# Shaping a minibinder against a Maritalea UPF0235 protein

An isoleucine ended the target's chain, placing a greasy side chain right beside the polar atoms of the terminal backbone. It marked one edge of a site built from two helices and their neighboring loops on UPF0235 protein ATL17_2809, from Maritalea.

The target sequence: MAETELKAWRETRAGLLLFLKVTPNASRDEIGDIVADADGQGQLVVRVRAVPEKGKANKAVVKLLAKQLGCRASAIEVLKGETSRQKQVCIADLTEHELKALLI

The starting design, a helical minibinder of 71 residues: SFARIRRMLNIALNQLRKGVSDERIREYFRGYASERERMLRQLEEYLREHYAGMSPDQQRVADLALEVFQQ

The two are predicted to dock like this:
Amino acid sequence: MAETELKAWRETRAGLLLFLKVTPNASRDEIGDIVADADGQGQLVVRVRAVPEKGKANKAVVKLLAKQLGCRASAIEVLKGETSRQKQVCIADLTEHELKALLI
Amino acid sequence: SFARIRRMLNIALNQLRKGVSDERIREYFRGYASERERMLRQLEEYLREHYAGMSPDQQRVADLALEVFQQ
Repeated sequence: MAETELKAWRETRAGLLLFLKVTPNASRDEIGDIVADADGQGQLVVRVRAVPEKGKANKAVVKLLAKQLGCRASAIEVLKGETSRQKQVCIADLTEHELKALLI
Repeated sequence: SFARIRRMLNIALNQLRKGVSDERIREYFRGYASERERMLRQLEEYLREHYAGMSPDQQRVADLALEVFQQ
């Protein structure tokens, strides 16, 4: 597996599905690097200052992504992992080109 | 709707604020080449209303986008 080809997303008809590894209680809100999970699936590290209480970290993740992309929070939906640090979010109408540009 | 234009410009703004060079930001805008004419028309329409209210950084990325799409 090439380090530069580890993907933390999948294209869907609605936009991009992102695989996130969320670190709560961080010193700052930030998008980090892509890391592999145990199955080799890429996960985008997202750090948030929010506490790991149910819902607060999710809201902080959505707010950070919406701010970075300049989109409404309603364009971002947490599909899986509402209570897990490993989350899946869908971002409506986002393209791979745009995500890659955001991550540099 | 201007959602795509806003997203395009905001991604470039993020790059600018991280210290990404103007030339790399131009490369990002060139990634829209297959839709250049449509994007230019929508961008010009958007900027007629919003450019004057933009910050200097926002205006800089908008200017880079216009430069690329007008070629």

Every structure and binding effect described here was predicted computationally, and none was measured.

In the starting model, the binder's first helix lay across the site, presenting Arg7, Asn10, Ile11, Asn14, Gln15 and Lys18. Its second helix added Tyr28 and Tyr32. Each variant was made from the best design so far and compared with it.

## K18L

We began on the binder's first helix, where Lys18 hydrogen-bonded to the backbone of the target's Leu102 and Ile104. With leucine in its place, the variant ranked lower.

Leu18 only grazed Ile104, and the binder's Asn10 and Ile11 lost contact with the target's Leu69. A leucine side chain cannot donate hydrogen bonds, which probably made it a poor partner for this backbone.

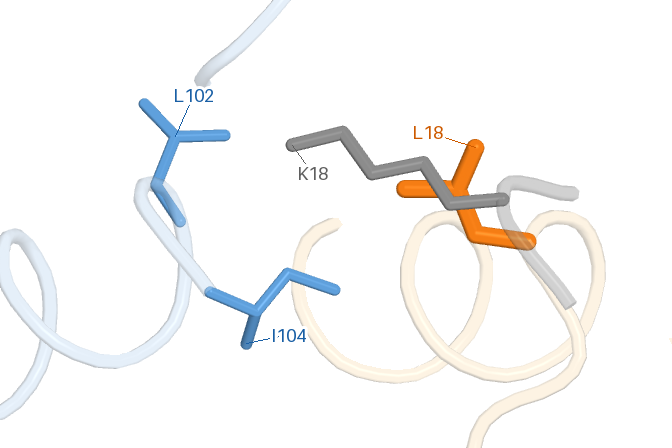
K18L beside Leu102 and Ile104, with the old side chain in gray, the new one in orange and target residues in blue. Dashes in these pictures mark polar contacts in a single prediction; only those that persist from model to model count as bonds in the text.

## K18Y

Tyrosine then replaced the same backbone-binding lysine, offering a ring and a hydroxyl. This variant also ranked below the starting design.

Tyr18 rested against the target's Ile104 without the hydrogen bonds, and the binder's Asn10 lost its bond to the target's Lys67. Nonpolar contact apparently could not make up for the missing amino group.

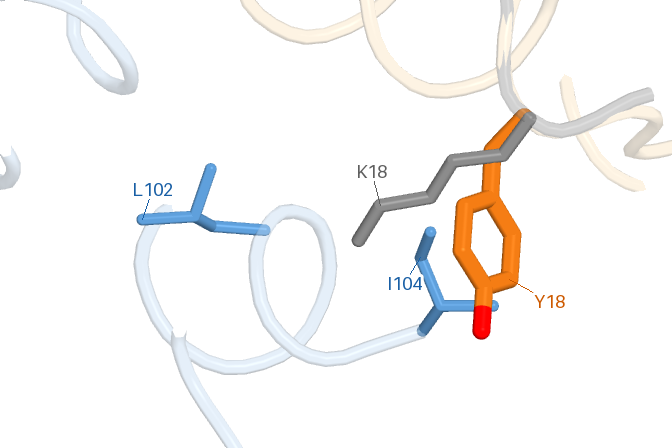
K18Y with the target's Leu102 and Ile104.

## N14V

One helical turn away, the binder's Asn14 hydrogen-bonded to the target's Gln68. Changing it to valine produced a variant that ranked higher and became the best design so far.

Val14 nestled against the target's Gln68 and Leu102, and the binder's Ile11 now reached Leu102 as well. A continuous hydrophobic patch was probably worth more than a hydrogen bond that had to compete with water.

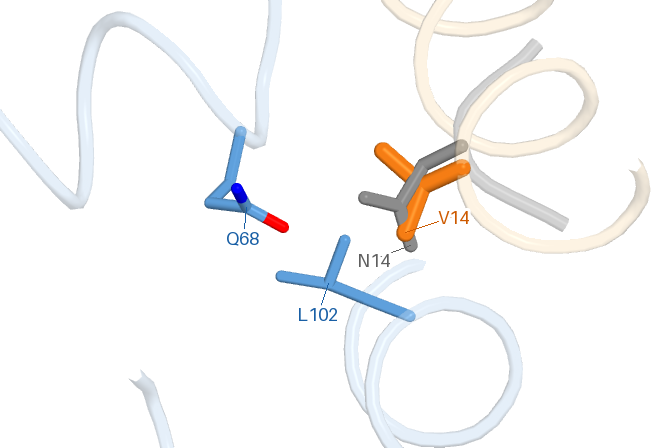
N14V with the target's Gln68 and Leu102.

## R7Y, K18R, Y28H and Y32A

These edits spanned both contact helices. Arg7 formed a salt bridge with the target's Glu98, bonded to its Asp93 backbone and touched Leu94, while Lys18 held the chain end. Tyr28 lay against the target's His97 and Ala101, and Tyr32 against His97 and Glu98, hydrogen-bonding to the latter.

The variant ranked far lower, and no reliable binding pose emerged. Removing both polar partners of Glu98 may have contributed, but no single edit could be blamed.

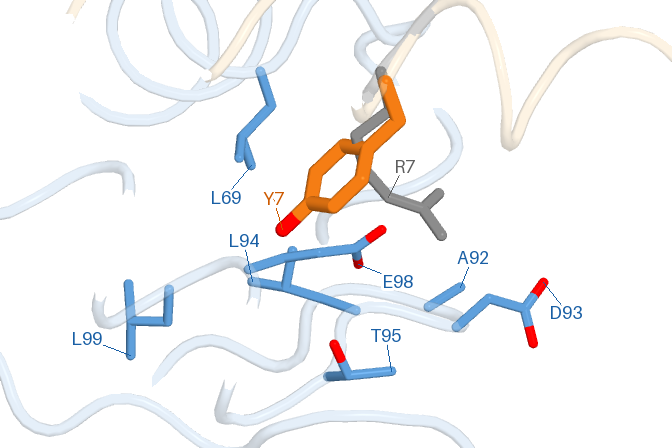
R7Y laid onto the earlier design's pose, near target residues including Asp93, Leu94 and Glu98.

## Q15M, R24K, Q42E and Q70R

The binder's Gln15 hydrogen-bonded to the backbone of the target's Ala101 and Leu102, and Arg24, on the second helix, brushed the target's Ile104. The binder's Gln42 and Gln70, on the third and fourth helices, made no lasting target contact. Together, the four edits ranked higher, and all were carried forward alongside N14V.

Met15 settled against Ala101, the binder's Val20 gained contact with Ile104, and the other three new residues had no steady partner on the target. Methionine extending the hydrophobic patch was a plausible explanation, although Q15M was never tested alone.

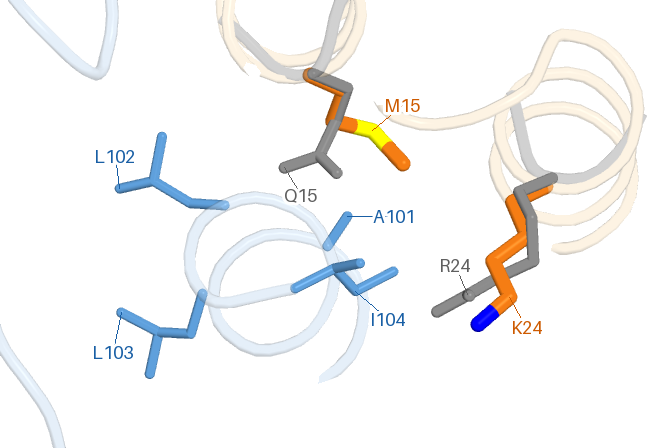
Q15M and R24K with the target's Ala101, Leu102, Leu103 and Ile104.

## R7F, V14L, Y28Q and G31L

Here Arg7 gave up its salt bridge to the target's Glu98, and Val14, against the target's Gln68 and Leu102, grew larger. On the second helix, Tyr28 had covered the target's His97, Glu98 and Ala101, while Gly31 just reached His97.

The result ranked far lower and could not be placed confidently on the target. Lost charge pairing and added bulk were both possible causes.

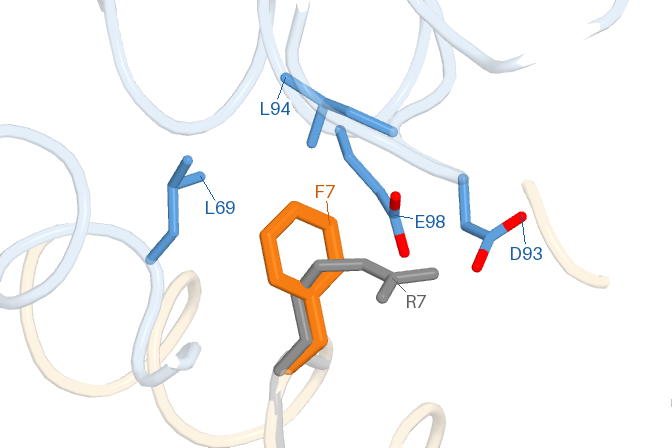
R7F laid onto the earlier design's pose, with the target's Leu69, Asp93, Leu94 and Glu98.

## N10F, V14W, M15Y and Y32N

Three aromatic rings entered the first helix as one left the second. Asn10 had hydrogen-bonded to the backbone of the target's Lys67 and Gln68. Val14 and Met15 had touched the target's Leu102 and Ala101, respectively, and Tyr32 had bonded to its Glu98.

This combination ranked far lower, with no dependable pose. The rings may have crowded a closely fitting surface while polar contacts were also removed.

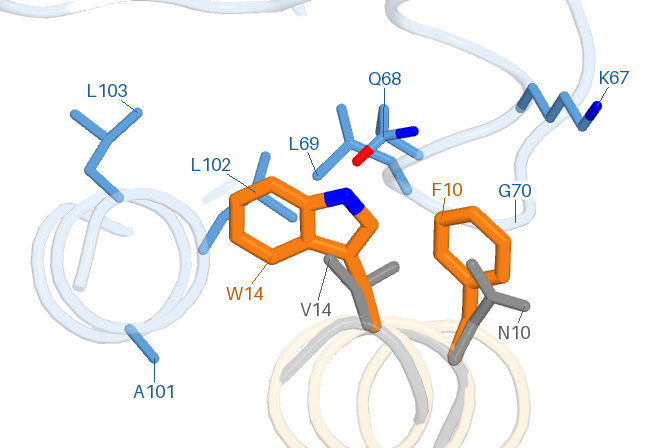
N10F and V14W laid onto the earlier design's pose, near the target's Lys67 to Gly70 and Ala101 to Leu103.

## V14N

The binder's Val14, seated against the target's Gln68 and Leu102, reverted to asparagine. The reversal ranked far lower.

Asn14 bonded to the Gln68 backbone, but the binder's Met15 and Val20 lost their contacts with the target's Ala101 and Ile104. This suggested that valine helped seat its nonpolar neighbors too.

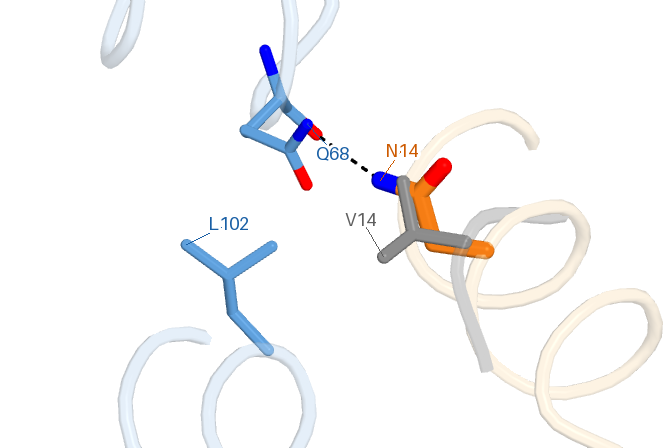
V14N with the target's Gln68 and Leu102.

## R7N, M15R, K18Q and Y32H

This variant changed Arg7 and Tyr32, both partners of the target's Glu98, along with Met15 over the target's Ala101 and Lys18 at its chain end. It ranked far below the best design so far.

The model found no convincing pose. Shorter, neutral residues at 7 and 18 might have failed to reach their partners, and a charge at 15 might have suited alanine poorly.

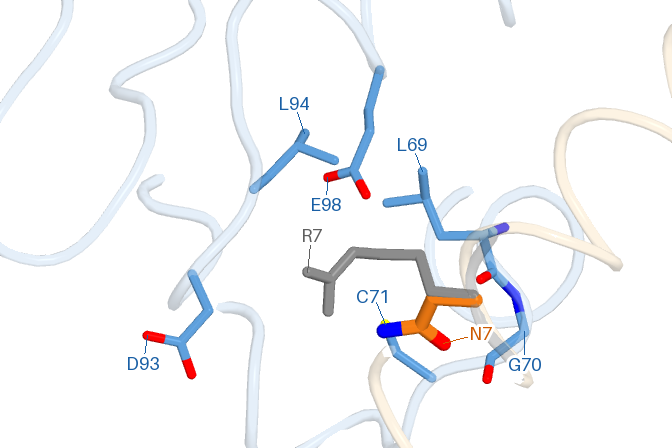
R7N laid onto the earlier design's pose, near target residues including Leu69, Asp93 and Glu98.

## K18L with Val14 and Met15 present

Leucine again replaced the binder's Lys18, which still bonded to the backbone of the target's Leu102 and Ile104 but now had more hydrophobic neighbors. This time the variant ranked far lower, and its placement became uncertain.

As a lone edit, it argued that the added nonpolar contacts had not made the lysine dispensable.

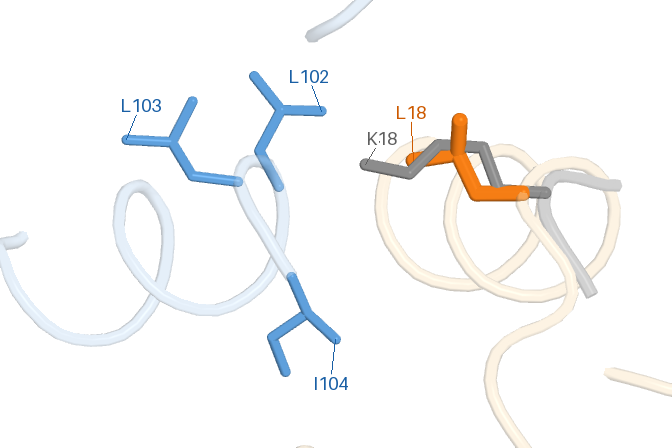
K18L laid onto the earlier design's pose, with the target's Leu102, Leu103 and Ile104.

## R7Q, K18R, Y28I and Y32W

Each of these substitutions kept some of the old chemistry. They affected Arg7 at the target's Asp93 and Glu98, Lys18 at its terminal backbone, and both tyrosines over its His97. The variant ranked far lower, again without a trustworthy pose.

Broad resemblance was apparently not enough, perhaps because hydrogen bonds depend on reach and direction, and glutamine cannot form a salt bridge.

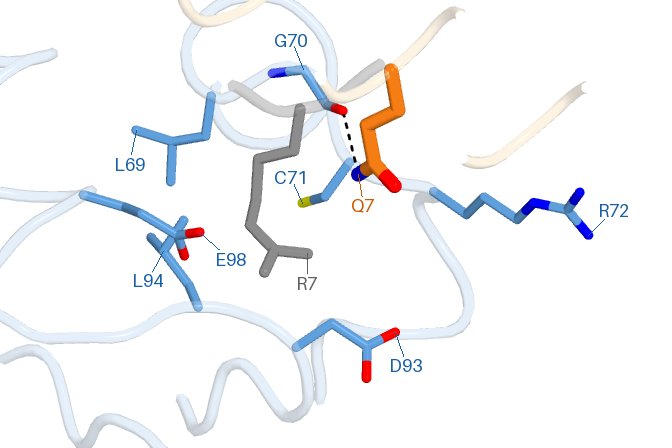
R7Q with target residues including Leu69, Asp93, Leu94 and Glu98.

## V14D

Aspartate put a negative charge where the binder's Val14 met the target's Gln68 and Leu102. A far lower ranking followed.

Asp14 hardly reached either residue. The binder's Asn10 lost its backbone hydrogen bonds, and Arg7 no longer lay closely against the target's Glu98. The cost of stripping water from a carboxylate beside leucine probably unsettled the helix's fit.

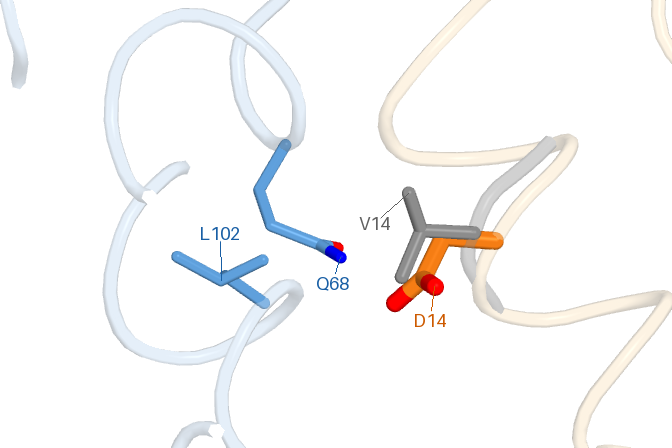
V14D with the target's Gln68 and Leu102.

## N10Y, V14Y, M15W and Y28T

Aromatics replaced Asn10, Val14 and Met15, which together spanned the target from Lys67 and Gln68 across to Ala101 and Leu102. Threonine replaced Tyr28 over the target's His97, Glu98 and Ala101.

The design ranked far lower, and its binding geometry was unresolved. As with the earlier aromatic set, the first helix may have had too little room for large rings.

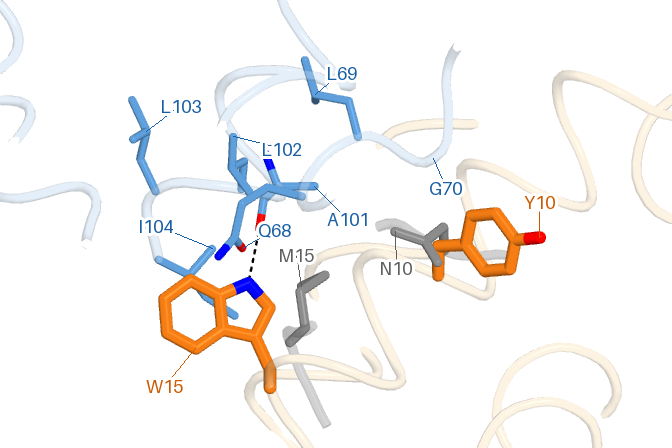
N10Y and M15W with the target's Gln68 to Gly70 and Ala101 to Ile104.

## E27G

Glu27, on the binder's second helix, only skimmed the target's His97. Swapping it for glycine left the ranking about the same, and the edit was not kept.

Gly27 made similarly faint contact, so the side chain seemed to contribute little.

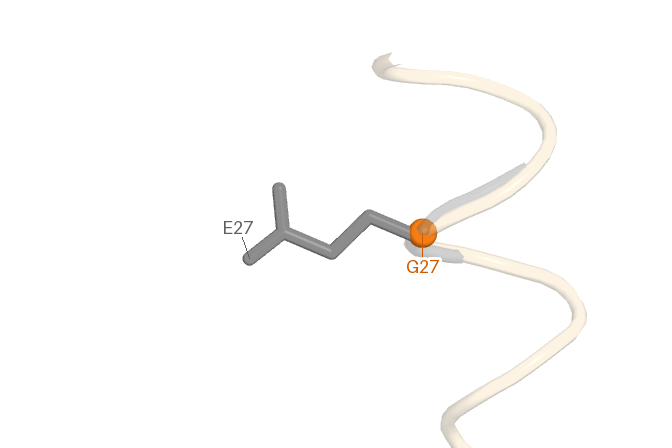
E27G, with no target residue close enough to be drawn.

## V20M

In the loop after the binder's first helix, Val20 leaned on the target's Ile104. With methionine there, the variant ranked far lower.

Met20 still touched Ile104, but the binder's Ile11 lost the target's Ala101 and Leu102, and Val14 lost Leu102 too. The longer side chain may have propped the helix away from the central patch.

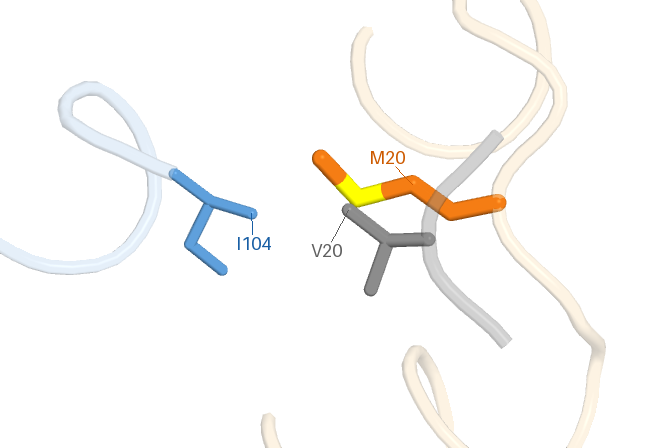
V20M with the target's Ile104.

## N10R, I11T, V20T and E27R

The binder's Ile11 sat centrally, among the target's Leu69, Glu98, Ala101 and Leu102. It changed together with Asn10, which held the target's Lys67 and Gln68 backbone, Val20 on its Ile104, and Glu27 near its His97. This variant ranked far lower, and the pose shifted.

Arg10 bonded to the target's Gly70 backbone, Thr11 retained only Leu102, and Thr20 and Arg27 had no stable contacts. The binder's Arg7 gained a salt bridge to the target's Asp93, but Lys18 traded its bond to Ile104 for one to Gln68, and Tyr32 lost its bond to Glu98. A smaller hydrophobic surface may have let the binder slide.

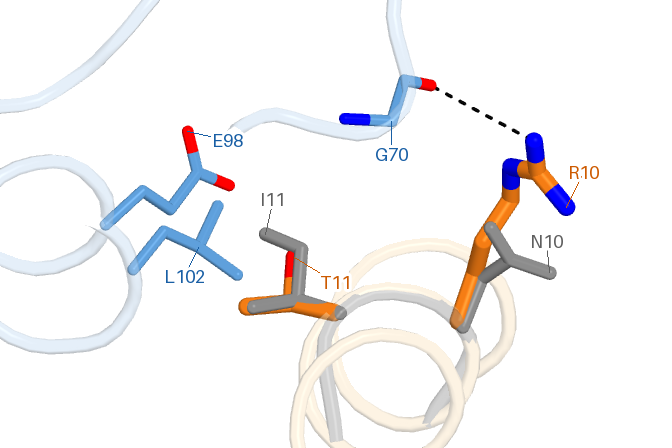
I11T and N10R with the target's Gly70, Glu98 and Leu102, the old binder laid onto the new pose.

## R7L, I11T, V14L and E27I

Threonine again replaced the central Ile11. Leucines replaced Arg7, at the target's Asp93 and Glu98, and Val14, at its Gln68 and Leu102, while the peripheral Glu27 became isoleucine. The set ranked far lower.

Leu7 touched Glu98 without a salt bridge, Thr11 kept Glu98 and Leu102, Leu14 kept only Leu102, and Ile27 had no steady partner. The binder's Tyr28 gained a hydrogen bond to Glu98, but Asn10 lost its backbone bonds. The combined losses probably outweighed that gain.

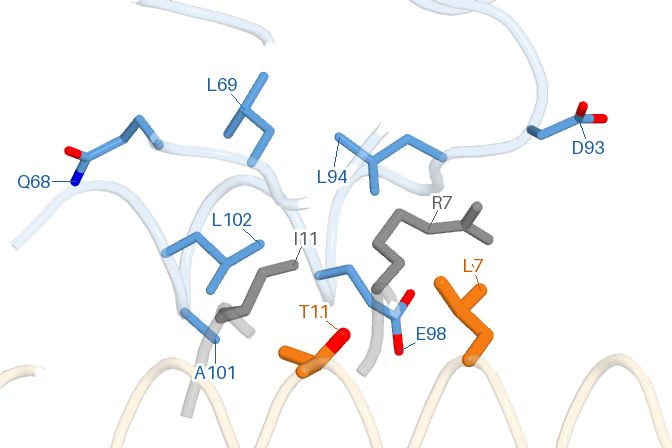
I11T and R7L with target residues including Leu69, Asp93, Glu98 and Leu102.

## Y28F

This edit removed just the hydroxyl from the binder's Tyr28, which covered the target's His97, Glu98 and Ala101 and bonded to His97 through its own backbone. The variant ranked about level with the best design so far, and tyrosine stayed.

Phe28 preserved those contacts, although the binder's Val20 lost the target's Ile104. The hydroxyl appeared dispensable.

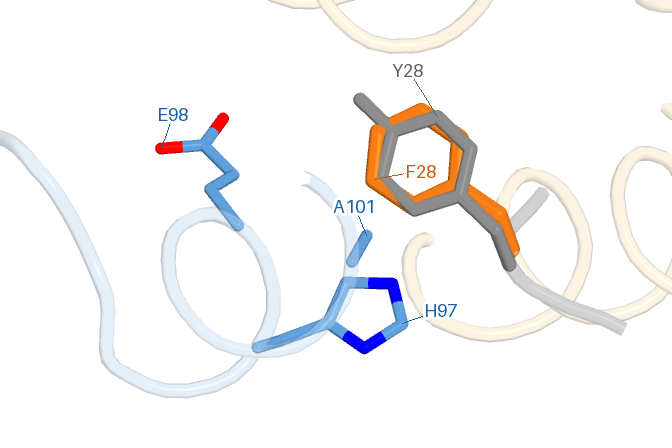
Y28F with the target's His97, Glu98 and Ala101.

## V14M

Methionine offered a longer nonpolar side chain where the binder's Val14 met the target's Gln68 and Leu102. It ranked lower.

Met14 kept Leu102 but lost Gln68. Taken with asparagine and aspartate, this suggested that the position favored valine's compact shape as well as its hydrophobicity.

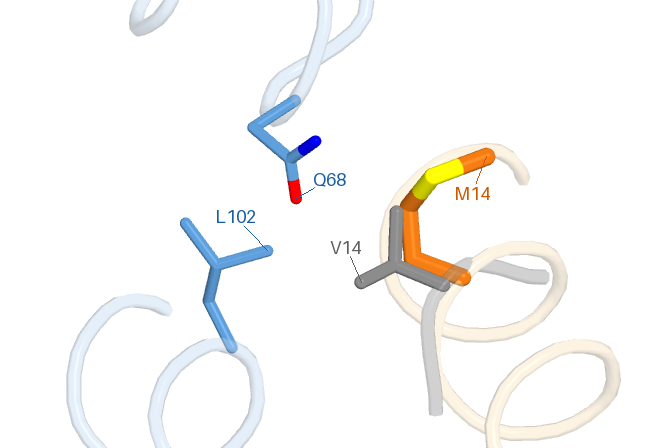
V14M with the target's Gln68 and Leu102.

## The design carrying N14V, Q15M, R24K, Q42E and Q70R

The best design overall carried these five edits. It ranked far higher than the start, and its interface was predicted with confidence.

Its sequence: SFARIRRMLNIALVMLRKGVSDEKIREYFRGYASERERMLRELEEYLREHYAGMSPDQQRVADLALEVFRQ

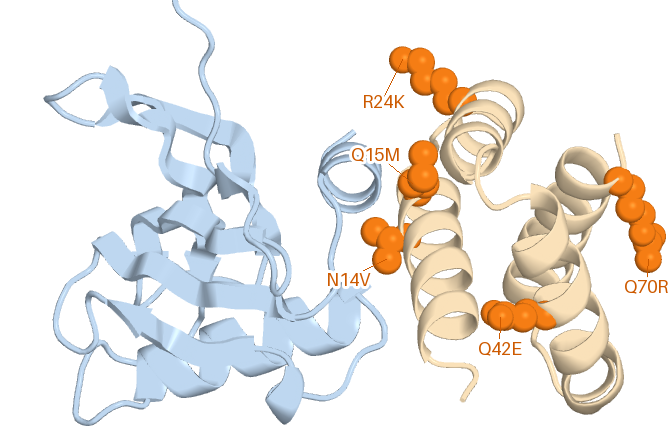
The whole final complex, with the target in pale blue, the binder in pale orange and side chains that differ from the start as orange spheres.

## What the predictions favored

The predictions favored a close-fitting nonpolar center. The binder's Ile11 and a compact Val14 covered the target's Leu102 and its neighbors, Met15 lay on the target's Ala101, and a small Val20 met its Ile104.

Polar contacts surrounded that center. The binder's Lys18 donated hydrogen bonds to the target's terminal backbone, Asn10 held the backbone of the target's Lys67 and Gln68, and Arg7 and Tyr32 engaged its Glu98. At binder position 28, either tyrosine or phenylalanine served over the target's His97. Single edits supported the preferences at 14, 18 and 20, whereas those at 7, 10, 11, 15 and 32 rested on modelled contacts and combined edits.

The changes to avoid, by these predictions, were polar or long side chains at 14, methionine at 20 and replacement of Lys18. Combinations that loaded the first helix with aromatic rings or removed the partners of the target's Glu98 were also strongly disfavored.